Fitting a nanobody to a CsgD family regulator

A tryptophan, the bulkiest of the amino acids, sits in a loop of this target, a DNA-binding CsgD family transcriptional regulator from Arthrobacter bambusae. The binder was a 118-residue nanobody, numbered sequentially along its chain, as was the target. Every structure and binding effect described here was predicted by computation, not measured.

Target sequence: MMHAAAGSPFAARISADSSALDWIPADVSVLVIASDGSFSELPGRPAGEQLADGSSLRAAIARQWRSLPPCWRFLWIAPVHGSWHRVSVLRHRADSALVTERRMDPFRGLTRREVDVLHLVADGKTNAEIAQLLWVSTSTVSKHVEHLLQKLGTRSRVGLASTAIREGLHLLESPGLPHYSVTEQPLGLPRPDLDT

Starting nanobody: QVQLVESGGGLVQAGGSLRLSCVVSGSISDDYSMGWYRQAPGKQRELVAAINSDGDTKYVDSVKGRFTISKDNAKKTVYLQMNSLKPEDTADYFCNLYDWGSPGGDVWGQGTQVTVSS

Modelled complex:
């Protein structure tokens, strides 16, 4: 059984060099994604639970990695247990990327709801727009923004946005009501609500 | 432990009506939203209607004017009145609770089937 796909020169080079991953801590999961959207596990580095074959995180990355910036870091909150994970997609030329995943503690005790609000603040939404997207009152949004200011130690909305970007606290997909949109784009086009 | 129990589904002819109920058991905060979602065979779950703690409502375009979401705070119940039903409304209907005063995730009911015959 082959352990790594030979579809990417980058994956092949990593797989052929047994020391190529020595600089990556053992608690960091790694995968390579090739131009055809296929993932390769690397010898001696089995994928962690969040990057397991068939995982929703793999599917989300495969769908959009070509449209991400070349070095993109985001927060993934596991659907089942709510554990926090830092994910990086590091593109190698146009034809492959290195994907890393590491468990992390919640940043400064932020709740999932506070992360949803923080993401939308960083995306430039007003409190009224956030209330509509998350279908809560504007007073609830205001309370969450106040908690974010206190927890992140900033006094302004611009400070919240810059902290979210600097600390990689934005999500891969924009939050909304807990549902899946049926407006998928099978041709890989960017979703309109995710464009910046 | 919060639980949601849906009821009111069934078989109905096109043009007919049904009323779904979702009863909340357990403690919830004053800051919440509740909604009805549906999932047809082979499709992903989609929002149908939502209501927040202030009573504001939201509907997917395909049900506007036909469905009405409402709540009864005293009974801790959310309703979906479905009128002028169409065969494309056939789905499993799920109640959802998103409690903003809780650090946990969403709560979902087990669902109730609605079948609209042509």
């Amino acid at each position: 059984m082959m352990h790594a796909a030979a579809g990417s020169p980058f994956a092949a080079r990593i797989s052929a060099d047994s020391s190529a991953l020595d600089w990556i801590p053992a608690d960091v999961s790694v995968l390579v994604i090739a131009s055809d959207g296929s993932f390769s596990e690397l010898p001696g580095r089995p994928a962690g639970e969040q990057l397991a074959d068939g995982s929703s995180l793999r599917a989300a990355i495969a769908r959009q990695w070509r449209s991400l910036p070349p070095c993109w870091r985001f927060l993934w909150i596991a659907p089942v247990h709510g554990s926090w994970h830092r994910v990086s997609v590091l593109r190698h030329r146009a034809d492959s990327a290195l994907v890393t995943e590491r468990r992390m503690d919640p940043f400064r005790g932020l709740t999932r709801r506070e992360v949803d609000v923080l993401h939308l603040v960083a995306d430039g939404k007003t409190n009224a727009e956030i209330a509509q997207l998350l279908w809560v009152s504007t007073s609830t949004v205001s309370k969450h923004v106040e908690h974010l200011l206190q927890k992140l130690g900033t006094r302004s909305r611009v400070g919240l946005a810059s902290t979210a970007i600097r600390e990689g606290l934005h999500l891969l997909e924009s939050p909304g009501l807990p549902h899946y949109s049926v407006t998928e784009q099978p041709l890989g086009l960017p979703r309109p609500d995710l464009d910046t | 432990q919060v639980q949601l129990v849906e009821s009111g589904g069934g078989l109905v002819q096109a043009g007919g009506s049904l009323r779904l109920s979702c009863v909340v058991s357990g403690s919830i905060s004053d800051d919440y939203s509740m909604g009805w979602y549906r999932q047809a065979p082979g499709k992903q779950r989609e929002l149908v209607a939502a209501i927040n703690s202030d009573g504001d409502t939201k509907y997917v375009d395909s049900v506007k004017g036909r469905f009405t979401i409402s709540k009864d705070n005293a009974k801790k119940t959310v309703y979906l009145q479905m009128n002028s039903l169409k065969p494309e409304d056939t789905a499993d209907y799920f109640c959802n609770l998103y409690d903003w005063g809780s650090p946990g995730g969403d709560v979902w009911g087990q669902g109730t089937q609605v079948t609209v015959s042509s």

The starting nanobody, which had no reliable modelled pose, was the first working design. Each round made replacements in the best design so far.

Round 1. S33G, K58Y and G105A changed one residue in each of the nanobody's binding loops, CDR1, CDR2 and CDR3. The old residues had no assignable contacts. The predicted outcome was a loss of binding. The variant also lacked a dependable pose, leaving no structural explanation.

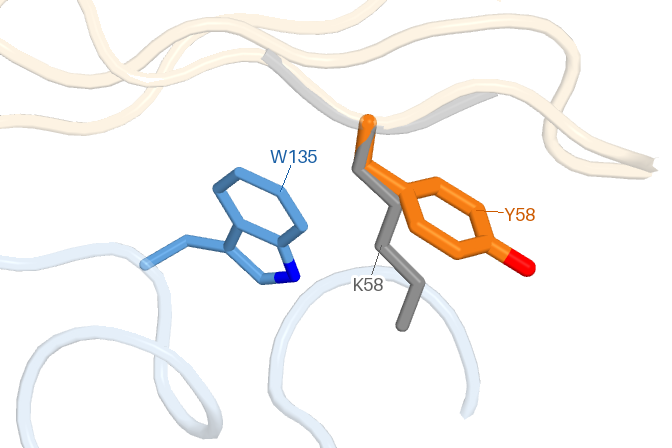
K58Y near target Trp135, with the old binder laid onto the new pose; old side chains are gray, new ones orange and target residues blue. Here and below, any dashes link polar atoms that lie close in one sampled model; some don't hold up in repeat predictions, and the text doesn't count them.

Round 2. D31E lengthened an acid in CDR1, D54N neutralized one in CDR2, and W100V shrank an aromatic in CDR3, all with unknown contacts. Together they rendered the binder less potent in the prediction. The pose remained uncertain, and no single replacement could be blamed.

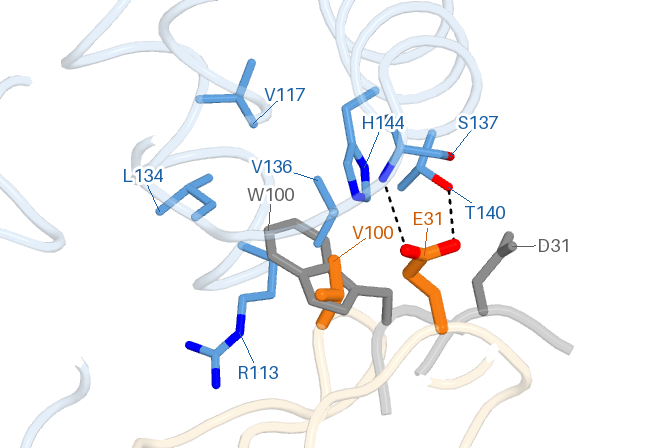
W100V and D31E with target residues including Arg113, Val117, Leu134 and Thr140.

Round 3. The change was D56N, from acid to amide at a CDR2 position with no established partner. The predicted hold was neither tighter nor looser. No trustworthy pose emerged, and the starting sequence stayed in place.

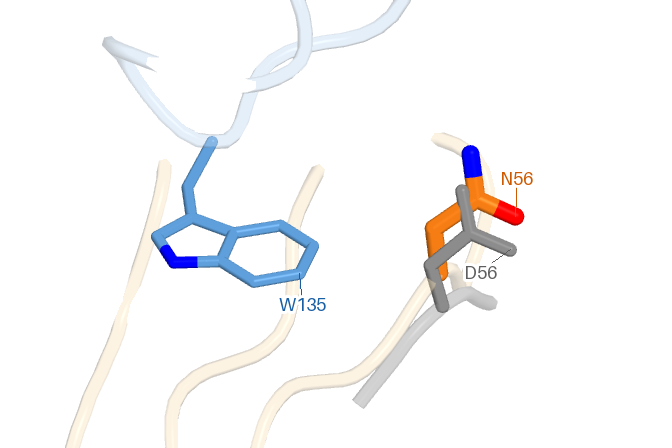
D56N beside target Trp135.

Round 4. Y98R swapped a CDR3 tyrosine, its contacts likewise unknown, for arginine. Introducing it brought a large predicted improvement in binding and a credible pose. Arg98 hydrogen-bonded to the backbone of target Gly176 and lay against target Arg113, despite their shared positive charge. Arginines can stack their flat ends together, and that packing plus the backbone bond may have outweighed the repulsion. This became the working design.

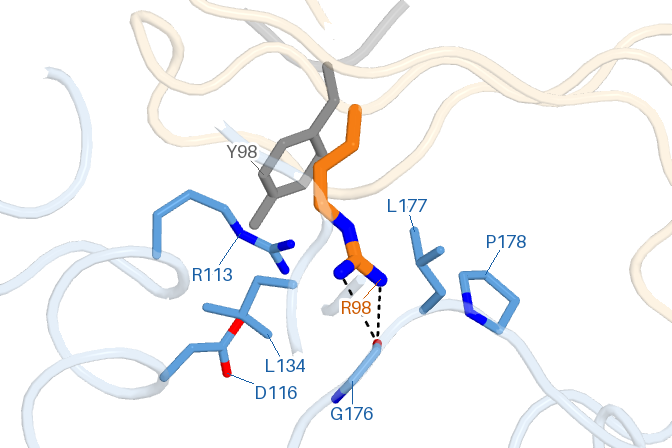
Y98R with target residues including Arg113, Gly176 and Pro178.

Round 5. N52R replaced a CDR2 asparagine that rested against target Trp135. The variant was predicted to bind more favorably than the working design, and it was kept. Arg52 also leaned on that ring, plausibly offering it more surface and a favorable positive charge. The pose shifted: binder Ser33 reached Trp135, and binder Pro103 made a backbone-to-backbone hydrogen bond with target Arg112. Binder Asp31 gave up a salt bridge to target Lys143, and binder Asp56 a backbone bond to Trp135.

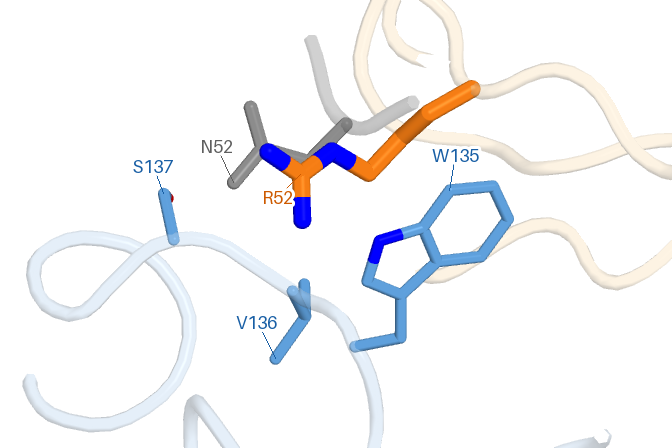
N52R with target Trp135, Val136 and Ser137.

Round 6. D106E lengthened a CDR3 aspartate that formed a salt bridge with target Arg113. The computed outcome was a loss of binding. Glu106 only grazed target Arg113 and Thr196. As the pose moved, binder Arg98 came off Arg113, and binder Pro103 lost target Thr111 and Arg112. The charge was unchanged, so the extra length probably disturbed the loop's fit.

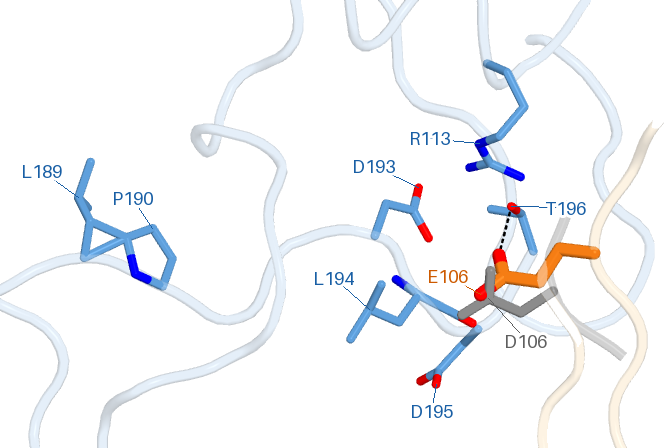
D106E with target Arg113 and tail residues including Thr196.

Round 7. Y59L replaced a CDR2 tyrosine that had no lasting contact with the target. It left the binder neither more nor less potent in the model and was not kept. Although the pose shifted, Leu59 made no lasting contact either, which may explain the indifference.

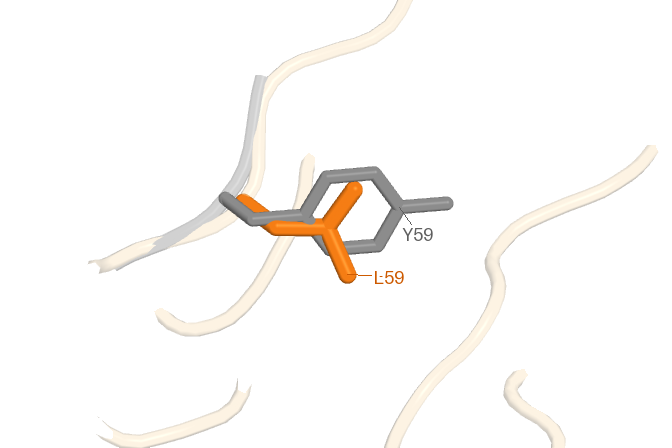
Y59L, with the old binder laid onto the new pose and no target residue close enough to draw.

Round 8. The changes were D56L, G104T and D106N. Binder Asp56 had rested on target Trp135, Gly104 had brushed target Arg112 and Arg113, and Asp106 had paired with Arg113. The predicted hold was looser. Leu56 stayed on Trp135 and Thr104 skimmed Arg113, but neutral Asn106 merely grazed target Ser181. Binder Arg98 traded its Arg113 packing for a bond to the backbone of target Leu134, and binder Pro103 lost Thr111 and Arg112. The missing salt bridge was a plausible cause, though not an isolated one.

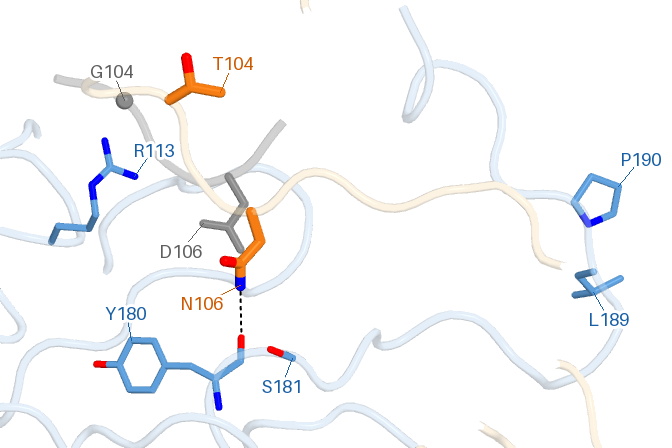
D106N and G104T with target residues including Arg113 and Ser181.

Round 9. S102I, G104D and D106E all fell in CDR3, where Ser102 had brushed target Thr111 and Arg113, Gly104 had brushed Arg112 and Arg113, and Asp106 held the salt bridge. Introducing them gave a predicted decline in binding. Ile102 found no steady partner, Asp104 bonded to the Arg112 backbone, and Glu106 kept the bridge. Yet binder Pro103 again lost Thr111 and Arg112, suggesting that charge pairing could not make up for a displaced loop.

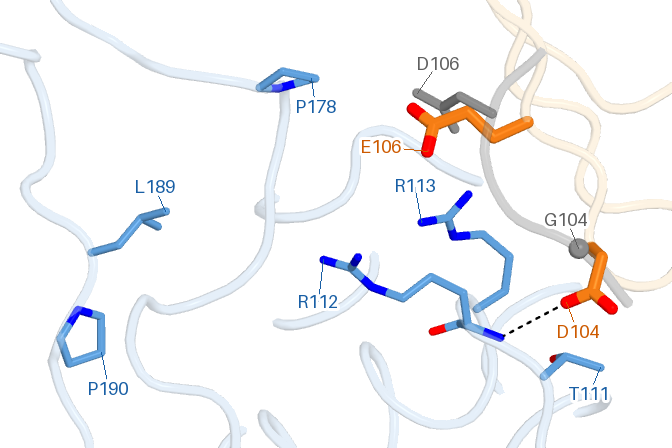
D106E and G104D with target residues including Thr111, Arg112 and Arg113.

Round 10. D31G, S33N and R52L altered CDR1 and CDR2. Binder Asp31 had packed against and hydrogen-bonded to target Thr140, while Ser33 and Arg52 lay on target Trp135. In simulations, the variant was predicted to bind far less favorably and had no reliable pose. Disturbing these neighboring supports at once probably undid the fit, but their separate roles could not be resolved.

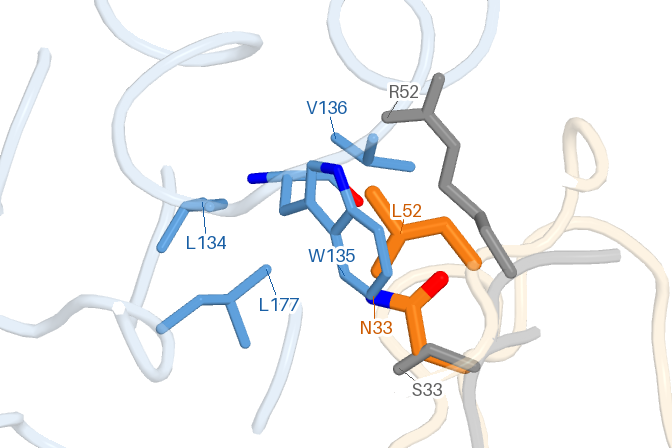
R52L and S33N near target Leu134, Trp135, Val136 and Leu177, with the variant laid onto the earlier design's pose.

Round 11. I51Y, D56L and W100E came together. Binder Ile51 had grazed target Trp135, Asp56 had rested on it, and Trp100 had nestled among target Arg113, Val117, Leu134, Val136, Thr140 and His144. The predicted outcome was no real change in binding, and the set was dropped. Tyr51 and Leu56 only skimmed Trp135. Glu100 kept part of the packing, formed a salt bridge with Arg113 and hydrogen-bonded to His144, while binder Arg52 gained target Val136 and the Trp135 backbone. These gains perhaps offset the lost greasy surface, the Asp106 salt bridge and Pro103's contact with Thr111.

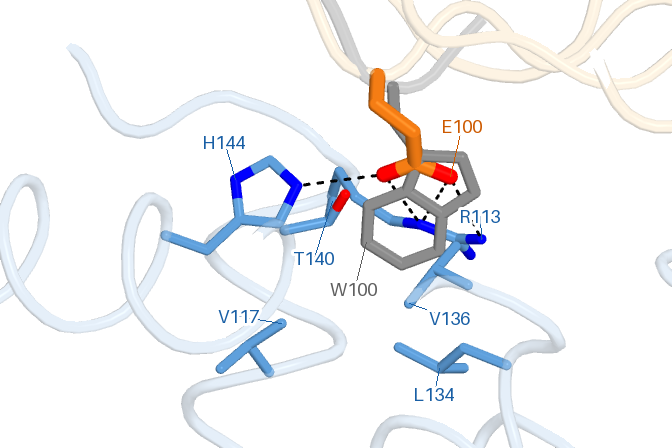
W100E among target Arg113, Val117, Leu134, Val136, Thr140 and His144.

Round 12. D54S, S102I and G104D replaced a CDR2 aspartate with no steady contact and the two CDR3 residues that lightly touched the target's Thr111 to Arg113 stretch. They rendered the binder more potent in the prediction and entered the working design. Ser54 stayed clear, Ile102 made a backbone hydrogen bond to Arg113, and Asp104 packed against Thr111 and Arg112, bonding to the latter's backbone. In the shifted pose, binder Asp31 gained bonds to target Ser137 and Arg52 to the Trp135 backbone, while Asp56 left Trp135. Round 9 had shared both CDR3 replacements, so the difference lay in retaining Asp106, adding Ser54, or both.

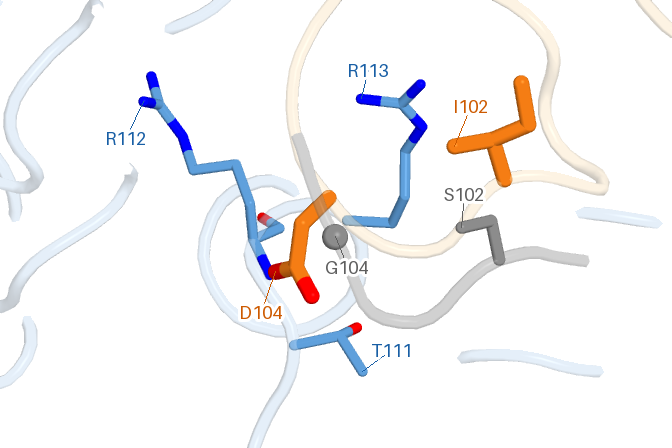
G104D and S102I with target Thr111, Arg112 and Arg113.

Round 13. The change was P103L, at a CDR3 proline that lay on target Thr111 and made backbone-to-backbone bonds with Arg112 and Arg113. The modelled hold was looser. Leu103 just grazed Arg113, and binder Ile102 and Arg52 lost their bonds to Arg113 and Trp135, respectively. Proline's rigid ring had probably held the loop in shape for backbone pairing.

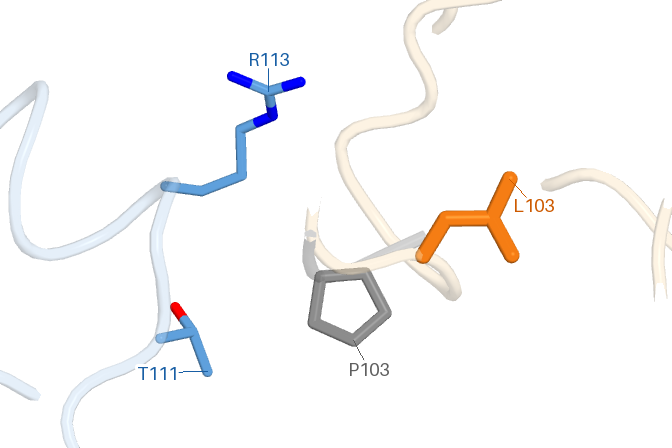
P103L with target Thr111 and Arg113.

Round 14. T57S trimmed a methyl group from a CDR2 residue at the fringe of target Trp135. Introducing it produced no appreciable shift in predicted binding, and it was not kept. Ser57 touched the ring just as lightly, so the methyl probably contributed little. Framework Arg45 picked up target Tyr180 without evident benefit.

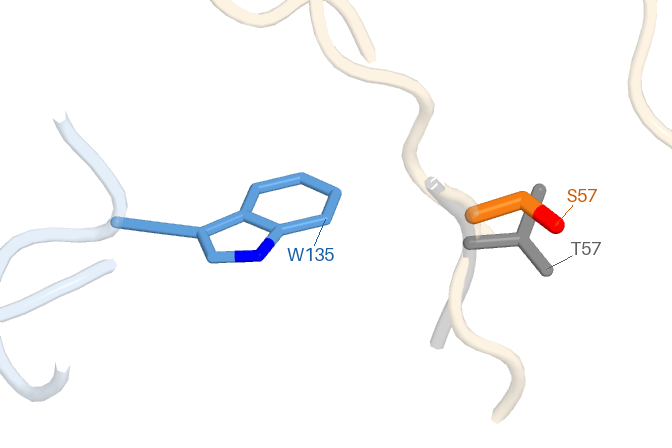
T57S beside target Trp135.

Round 15. D106E was tried on the updated working design, where Asp106 still paired with target Arg113. The variant was predicted to bind less favorably than that design. Glu106 only brushed target Arg113 and Pro178. Binder Arg98 and Asp99 lost their packing and backbone bond, respectively, with Arg113, and Arg52 lost its bond to Trp135. Again the shorter acid seemed to fit better.

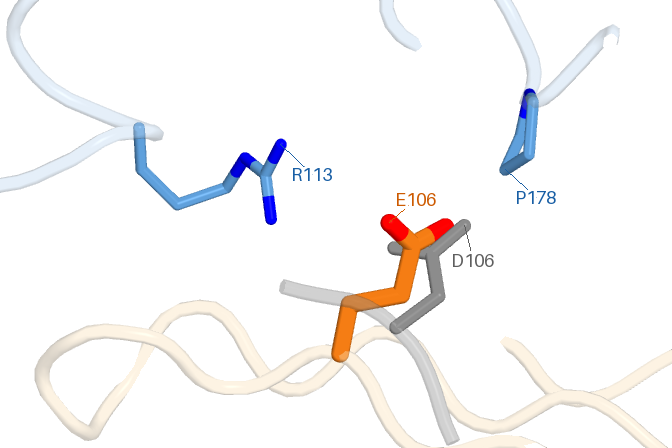
D106E with target Arg113 and Pro178.

Round 16. G105V added a branched side chain to a CDR3 glycine whose backbone bonded to target Arg113. The predicted outcome was a loss of binding. Val105 scarcely reached Arg113. Binder Ile102 and Pro103 lost their bonds to it, and Pro103 left Thr111, although Ile102 gained target His147 and Asp104 added contacts with Thr111 and Arg113. The loop probably needed glycine's small size or backbone freedom.

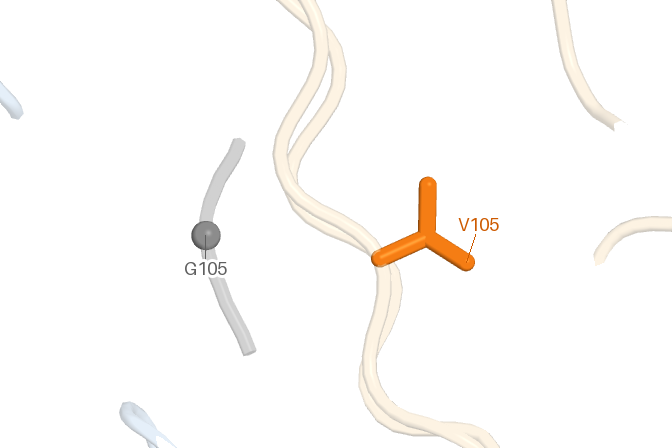
G105V, with the old binder laid onto the new pose and no target residue close enough to draw.

The best design came from round 12 and carried N52R, D54S, Y98R, S102I and G104D. Its predicted binding was far better than the start's, with moderate confidence in the interface.

Final nanobody: QVQLVESGGGLVQAGGSLRLSCVVSGSISDDYSMGWYRQAPGKQRELVAAIRSSGDTKYVDSVKGRFTISKDNAKKTVYLQMNSLKPEDTADYFCNLRDWGIPDGDVWGQGTQVTVSS

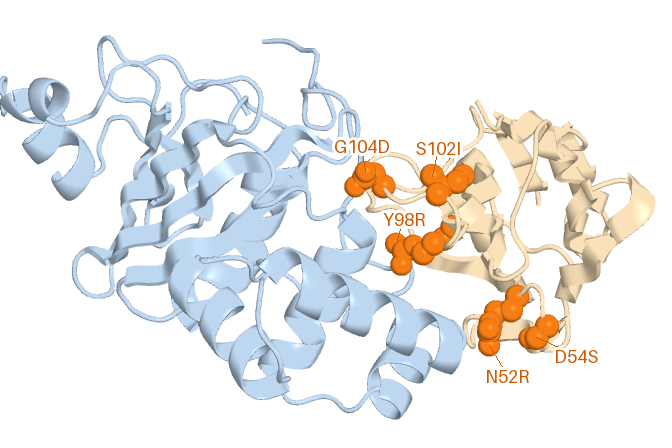
The final complex, with the target pale blue, the binder pale orange and side chains that differ from the start as orange spheres.

The predictions favor a binder that grips two target features. The first is Arg113 and its neighbors, met by CDR3 with arginine at 98, a short acid at 106, and backbone hydrogen bonds from a loop containing Pro103 and Gly105. Ile102 and Asp104 fit here too, though their benefit was never isolated. Binder Trp100 covers the adjoining, partly greasy patch, where glutamate was tolerated in one combination.

The second is target Trp135, which favors arginine over asparagine at binder position 52, with Ser33, Ala50 and Lys58 packed alongside and Asp31 bonding to nearby target Ser137 and Thr140. Framework Tyr37 and Trp108 add contact with target Pro178. The models argue against lengthening Asp106, probably against neutralizing it, and against putting bulky side chains at 103 or 105 or changing 31, 33 and 52 together.